# Shaping a minibinder against UPF0102 protein AKJ29_16375

The target is AKJ29_16375, a UPF0102 family protein from Paracoccaceae. Its binding site centres on a helix bearing exposed aromatic side chains, bordered by loops, a strand and the C-terminal tail.

Target sequence: MSGKTSYLAGIAAENAVSVDYAQKGHDIAARRWRGKGGEIDLVAKDGDGFIFIEVKKARDFARAAERLTKRQLFRIYNAASEFVAQQPKGMLTPIRIDVALVNQFGERKIIENVSAY

Starting 68-residue minibinder: MSKKERERRNYLAAVLFIRDLLKDGQVKEALELAKEMRDEISEEDYKELVKLYEKFLREAERRRRRRR

Predicted structure:
């Protein structure tokens, strides 16, 4: 599998997820946002706050959800804190972390508010 | 990135994560994260993190009582 093919598959997954969020009324604020301390696949608007979305390839959605780690979430929070520091309310900005699982058939499962996992 | 910058970023990430954990009732996980930060952030920020932990815990407990 070439690096170009894997890269394009990743873009398609992110695009499908962005459409899912837009259809729920969440406009996309950023794609592949890079800060000094981390990256965020998608950022969507949620009222005066933001949803930070990690897009993950997963064959088995239940198994993938069980494997979400505190270290992985901490990396997302690190990038999220940098993002919201640029917003008018700073660290008071409402946030939510979601994980969008995408399988080889293009099916998606959205796990909302994963901090509790 | 300098040590000071890394420590400040770790502090800010921890504040957000602890707030969410406590909001969702995961008190033990939030406390464990706070304790782990002792060696990852400045002493000044750690003292503030402890204050914020207590604030967020009280806020979460008040919300649970109101729902009953």
């Amino acid at each position: 599998m070439s690096g170009k093919t894997s890269y394009l598959a990743g873009i398609a997954a992110e695009n499908a997820v962005s459409v899912d969020y837009a259809q729920k009324g969440h406009d996309i604020a950023a794609r592949r946002w890079r800060g000094k301390g981390g990256e965020i696949d998608l950022v969507a608007k949620d009222g005066d706050g933001f949803i930070f979305i990690e897009v993950k390839k997963a064959r088995d959605f239940a198994r993938a959800a069980e494997r979400l780690t505190k270290r992985q979430l901490f990396r997302i929070y690190n990038a999220a804190s940098e993002f919201v520091a640029q917003q008018p309310k700073g660290m008071l900005t409402p946030i939510r972390i979601d994980v969008a699982l995408v399988n080889q058939f293009g099916e998606r499962k959205i796990i909302e508010n994963v901090s509790a996992y | 990135m300098s040590k000071k910058e890394r420590e400040r970023r770790n502090y800010l990430a921890a504040v957000l994560f602890i707030r969410d954990l406590l909001k969702d009732g995961q008190v033990k996980e939030a406390l464990e994260l706070a304790k782990e930060m002792r060696d990852e952030i400045s002493e000044e920020d750690y003292k503030e993190l402890v204050k914020l932990y207590e604030k967020f815990l009280r806020e979460a407990e008040r919300r649970r009582r109101r729902r009953r």

All structures and binding effects here, however plausible, are computed rather than measured. Each candidate makes one or two substitutions in the incumbent, the best binder so far, and these carry forward only if it becomes the new incumbent.

## The aromatic patch and its borders

The first candidate combines D20P and M37G. Binder D20, in helix 1, hydrogen-bonds to target Y77 and rests against it, while binder M37, in helix 2, touches target F74. Predicted affinity is severely compromised, and no reliable bound arrangement emerges. Proline and glycine both tend to destabilize helices, so either could be responsible.

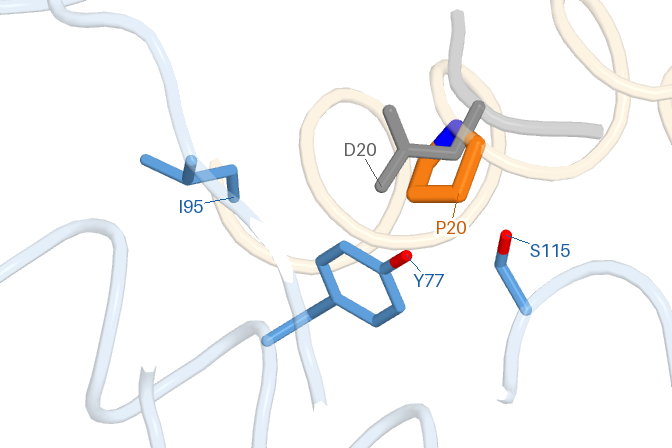
D20P laid onto the incumbent's pose near target Y77, I95 and S115, with the old side chain gray, the new one orange and target residues blue. Each close-up shows one of several predicted models, with close polar atoms joined by dashes; the text counts only contacts that most of the models share.

Next come F17V and Q26Y. Binder F17, in helix 1, lies against target K70, L73, F74 and Y77, and the binder's loop residue Q26 meets target A116. This binder is predicted to underperform the incumbent by far, and its placement is uncertain. Valine probably cannot cover the surface that the phenyl ring spans, though the tyrosine may contribute.

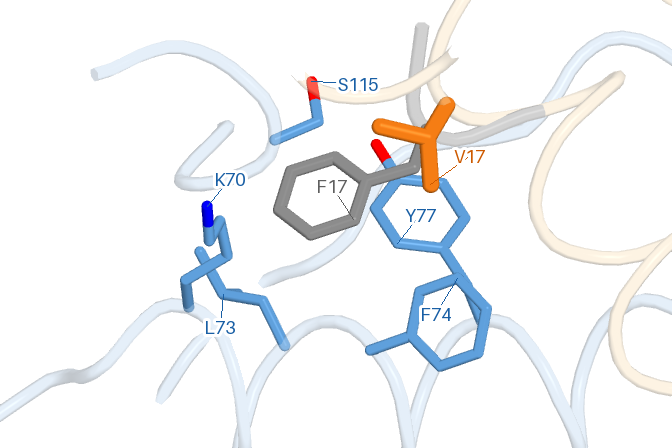
F17V beside target K70, L73, F74 and Y77.

A14L and R19E alter helix 1, where A14 grazes target F74 and R19 brushes target M91, T93 and I95. Given this pair, expected binding is greatly diminished, with no convincing complex. Added bulk or reversed charge could each be the cause.

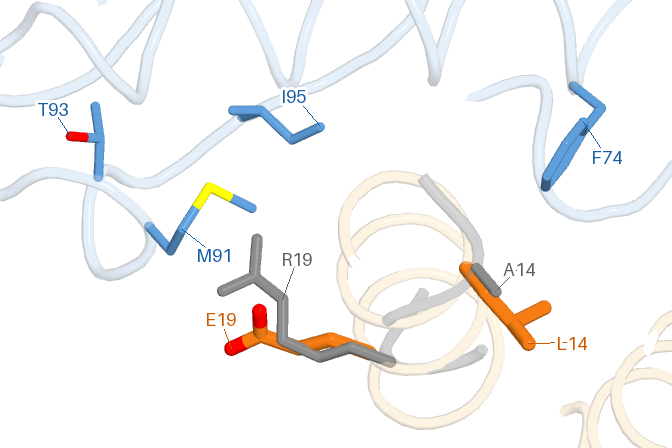
A14L and R19E with target F74, M91, T93 and I95.

Another candidate pairs A13I with D24Q, both in helix 1. Binder A13 nestles among target F74, Y77 and N78, while D24 hydrogen-bonds to target N113 and S115 and touches A116. The substitutions sharply reduce predicted affinity and leave the binding mode unresolved. Isoleucine may overfill an alanine-sized space, but its effect is not isolated.

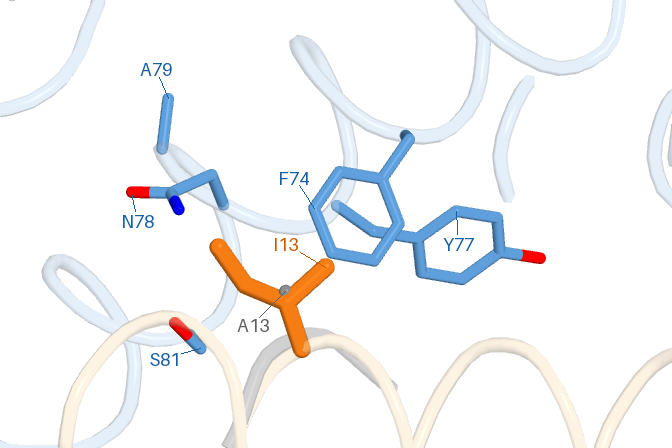
A13I laid onto the incumbent's pose among target F74, Y77 and N78.

## Around target M91 and F74

L12G removes a helix 1 side chain that leans on target M91. Computed affinity after this change is greatly reduced, and the binder finds no dependable position. Glycine likely costs both hydrophobic contact and helix stability.

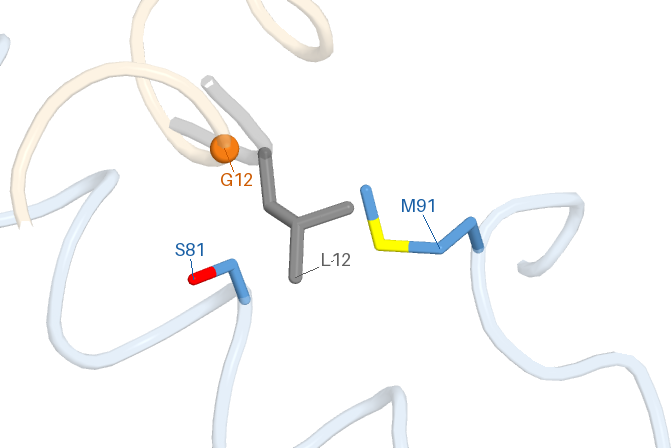
L12G near target S81 and M91.

L12F replaces the same leucine, beside target M91, with an aromatic ring. Predicted affinity is compromised, though less than with glycine. Phenylalanine still reaches M91, so the contacts alone do not explain the loss. Together, the two variants suggest that leucine's size and shape matter as well as its hydrophobicity.

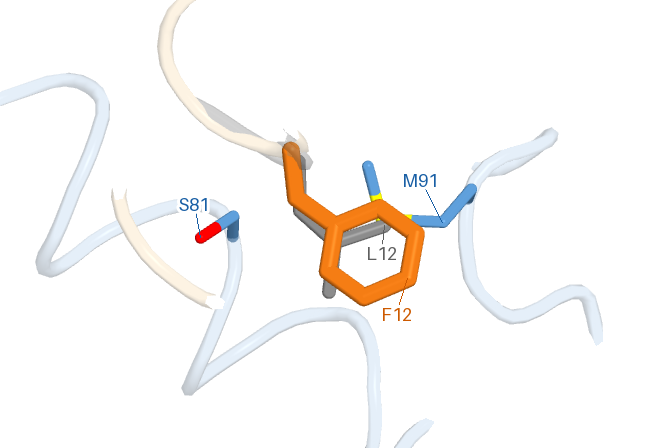
L12F near target S81 and M91.

R19W exchanges the binder arginine that skims target M91, T93 and I95 for tryptophan. This binder is expected to fall far short of the incumbent, and no trustworthy interface results. A rigid ring may be a poor replacement for a flexible, positively charged chain beside this target loop.

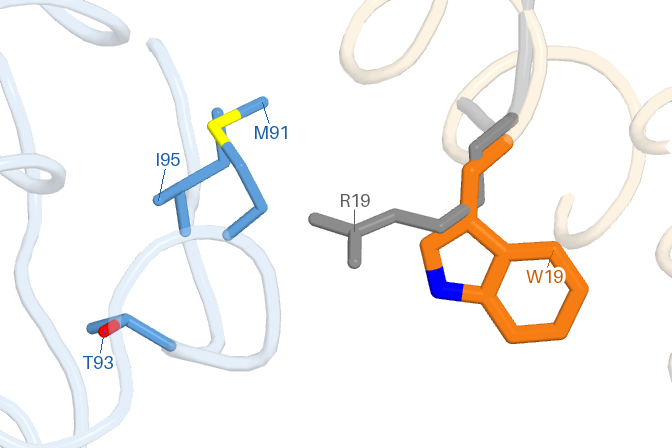
R19W beside target M91, T93 and I95.

N10H and M37I change binder residues in helices 1 and 2 that both contact target F74. Given these substitutions, expected binding is diminished. H10 keeps its contact, but I37 has no lasting one, and binder D24 loses its hydrogen bond to target S115. The shorter, branched isoleucine may lack methionine's reach, although histidine could share the blame.

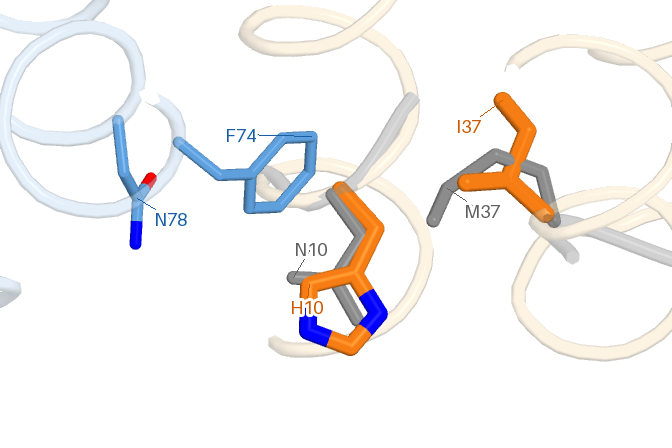
N10H and M37I with target F74 and N78.

A14Y puts a large ring where the binder's alanine only grazes target F74. The substitution strongly reduces modelled affinity, with no well-defined complex. Both this result and the earlier pair containing A14L fit the idea that there is little room here.

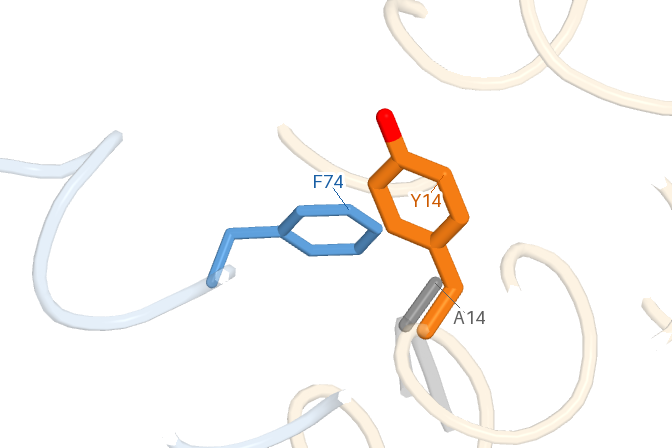
A14Y next to target F74.

R19E now appears alone, at the binder position lightly touching target M91, T93 and I95. Predicted affinity afterwards is greatly reduced, and the binder cannot be placed reliably. Since tryptophan also fares badly, arginine's charge, reach or hydrogen-bond donors probably matter more than its faint contacts suggest.

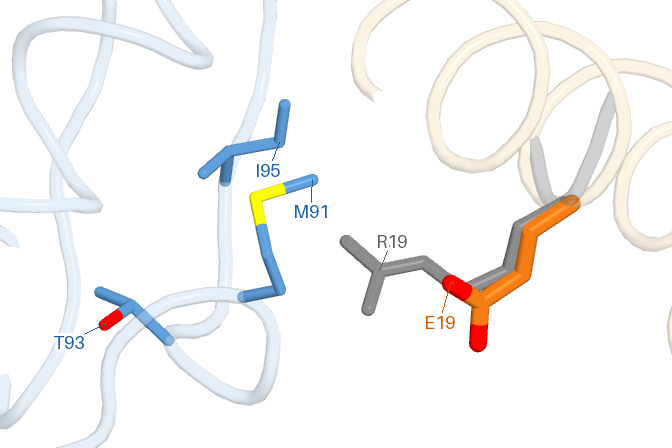
R19E laid onto the incumbent's pose near target M91, T93 and I95.

L16V shortens a helix 1 leucine lodged among target Y77, S81, M91 and I95. Computed affinity is severely compromised, with no credible bound structure. Valine probably underfills this largely hydrophobic hollow, and it is also less suited to a helix.

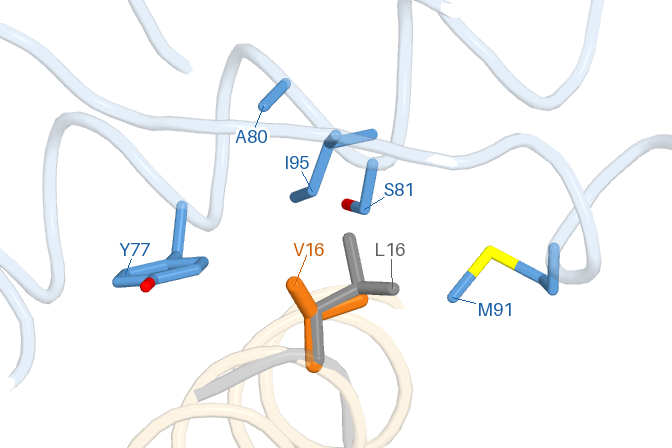
L16V laid onto the incumbent's pose among target Y77, S81, M91 and I95.

## The polar contacts and the target's tail

R9D and E36D are tried together, still on the starting design. Binder R9, in helix 1, forms a salt bridge with target E82 and both touches and hydrogen-bonds to target N78. Binder E36, in helix 2, has no persistent contact. This binder is predicted to trail the incumbent badly, and its position is undetermined. Repulsion between the new D9 and target E82 is plausible, though E36D is not tested separately.

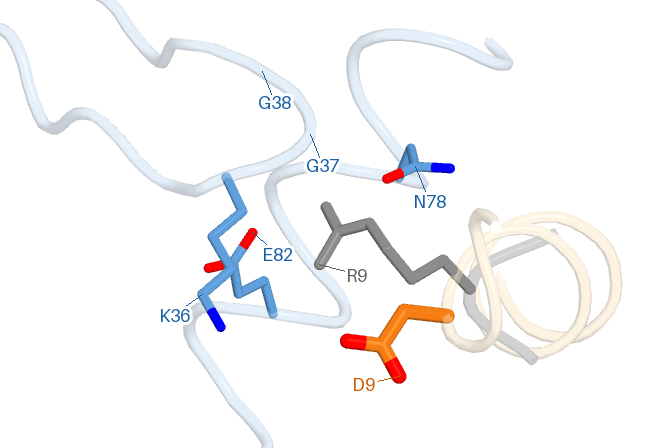
R9D laid onto the incumbent's pose near target K36, N78 and E82.

R9Q and D24N put neutral amides in place of the binder arginine engaging target N78 and E82 and the aspartate engaging target N113, S115 and A116. Given this pair, expected binding is greatly improved, and the candidate becomes the incumbent.

Binder Q9 lies against target E82 and hydrogen-bonds to it, giving up N78. Binder N24 keeps its contact with target A116, without the earlier hydrogen bonds in this structure. Elsewhere, binder M1 now meets target K36, and binder F17 reaches target Y117. Neutral groups may cost less to withdraw from water, but the contacts do not fully explain the gain, and neither substitution can take sole credit.

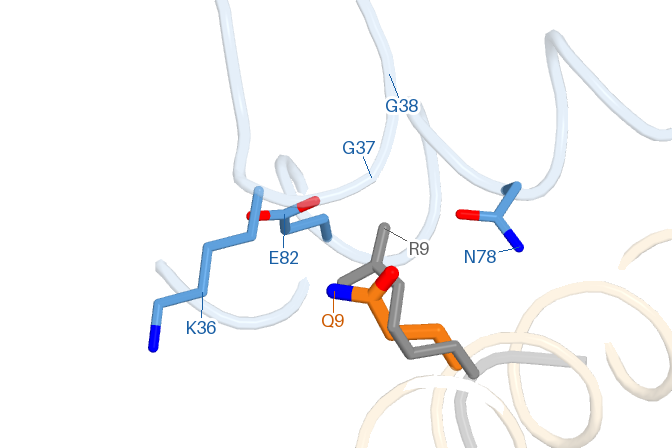
R9Q with target K36, N78 and E82.

Q26K changes the binder's loop glutamine, which now touches target A116 and hydrogen-bonds to the backbone of Y117. The substitution enhances predicted affinity and joins R9Q and D24N in the incumbent. K26 rests on target A116 and Y117, while binder F17 loses its Y117 contact. Lysine's long chain may suit the tyrosine, and its charge may complement the target's C-terminus.

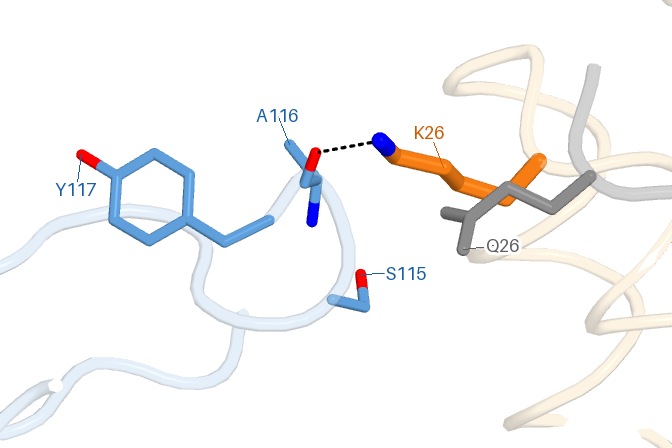
Q26K beside target S115, A116 and Y117.

## Along the binder's first helix

F17R and D20N alter the binder ring spanning target K70, L73, F74 and Y77 and the aspartate hydrogen-bonded to Y77. Modelled affinity after the pair is greatly reduced, with no settled interface. As with F17V, losing the aromatic ring is a likely cause, but a second substitution again clouds the inference.

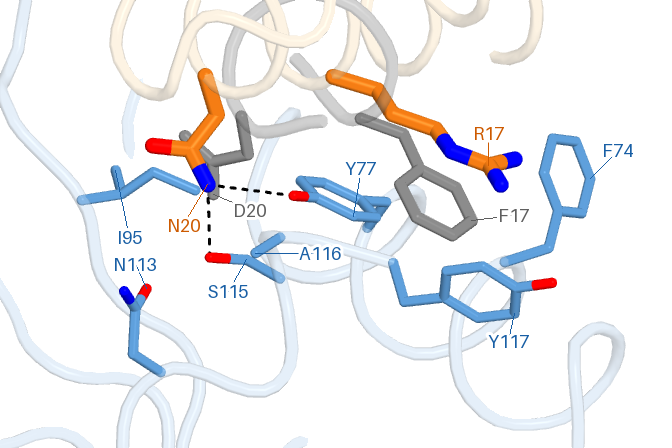
F17R and D20N with target F74, Y77, I95 and Y117.

Y11F removes a hydroxyl from a binder residue with no consistent target contact. Predicted affinity is essentially unaltered, so the incumbent keeps Y11. Phenylalanine does not engage the target either, which probably explains the indifference.

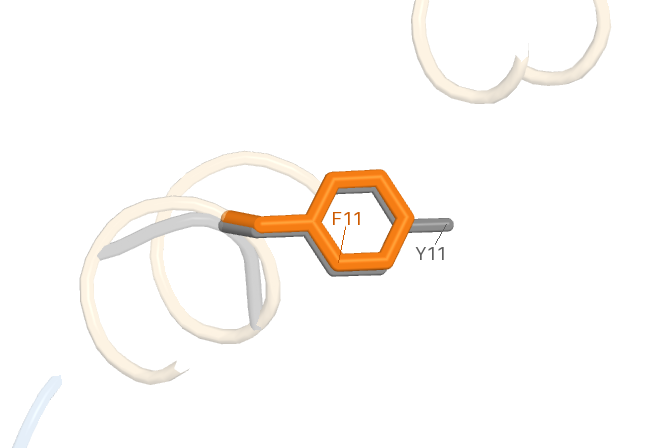
Y11F, with no target residue close enough to draw.

Q9M and N24E replace the binder amides that, in the current incumbent, hydrogen-bond to target E82 and to target N113 and S115, respectively. This binder is predicted to underperform the incumbent by a wide margin, with no clear binding mode. Methionine cannot reproduce glutamine's hydrogen bond, and glutamate adds length and charge, so either might be responsible.

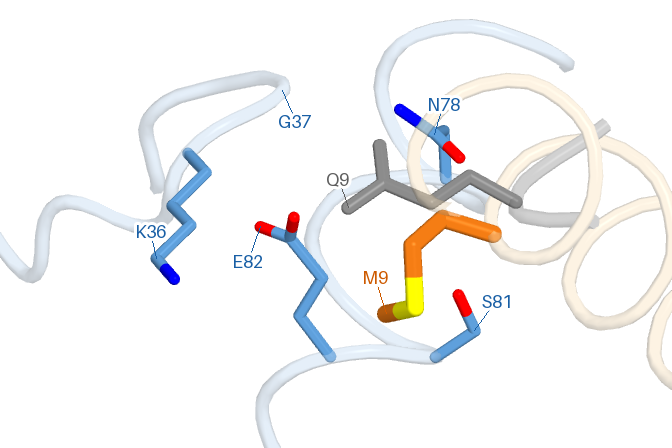
Q9M near target K36, N78, S81 and E82.

V15I adds one carbon to a binder valine resting on target M91. Given V15I, expected binding is greatly diminished, and no reliable complex emerges. Crowding is possible, but the contacts do not account for so large an effect.

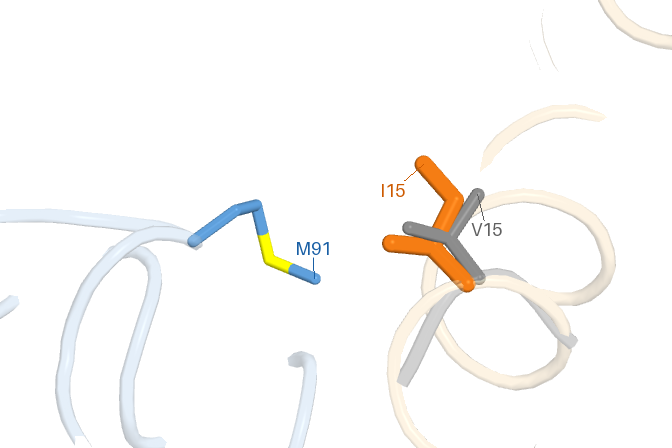
V15I next to target M91.

## The interface as a whole

The best design carries R9Q, D24N and Q26K. It is predicted to bind far better than the starting design, and its interface is modelled with confidence.

Final sequence: MSKKERERQNYLAAVLFIRDLLKNGKVKEALELAKEMRDEISEEDYKELVKLYEKFLREAERRRRRRR

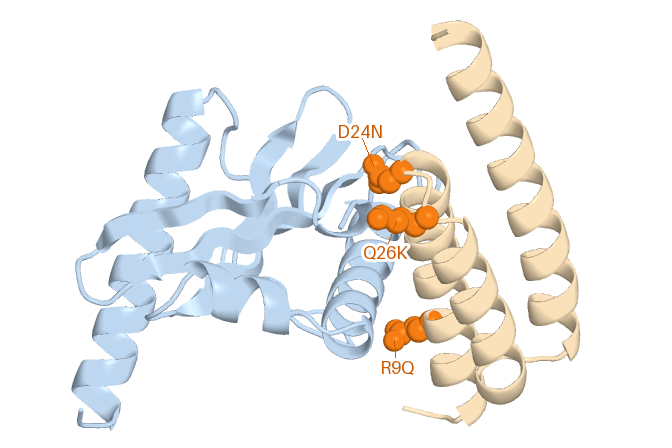
The final complex, with the target pale blue, the binder pale orange and the substituted side chains Q9, N24 and K26 as orange spheres.

The predictions favor a closely fitted hydrophobic centre. On the binder, that means a small A13 and an aromatic F17 against target F74 and Y77, with L12, V15 and L16 gathered around target M91. Binder N10, L33 and M37 complete the surroundings of target F74.

Around this centre, they favor specific polar partners. Binder D20 hydrogen-bonds to target Y77. In the final complex, binder R19 hydrogen-bonds to the backbone of target M91 and T93, and binder E36 forms a salt bridge with target K70. The binder amides Q9 and N24, supported as a pair, face target E82 and target N113 and S115, while a lysine at binder position 26 suits the target's tail.

The predictions argue against enlarging binder A14 or V15, shortening L16, replacing L12 with glycine or phenylalanine, and making R19 acidic or aromatic. Paired substitutions also caution, less directly, against helix breakers, bulk at position 13, losing the ring at 17, an acid at 9 and longer side chains at 24.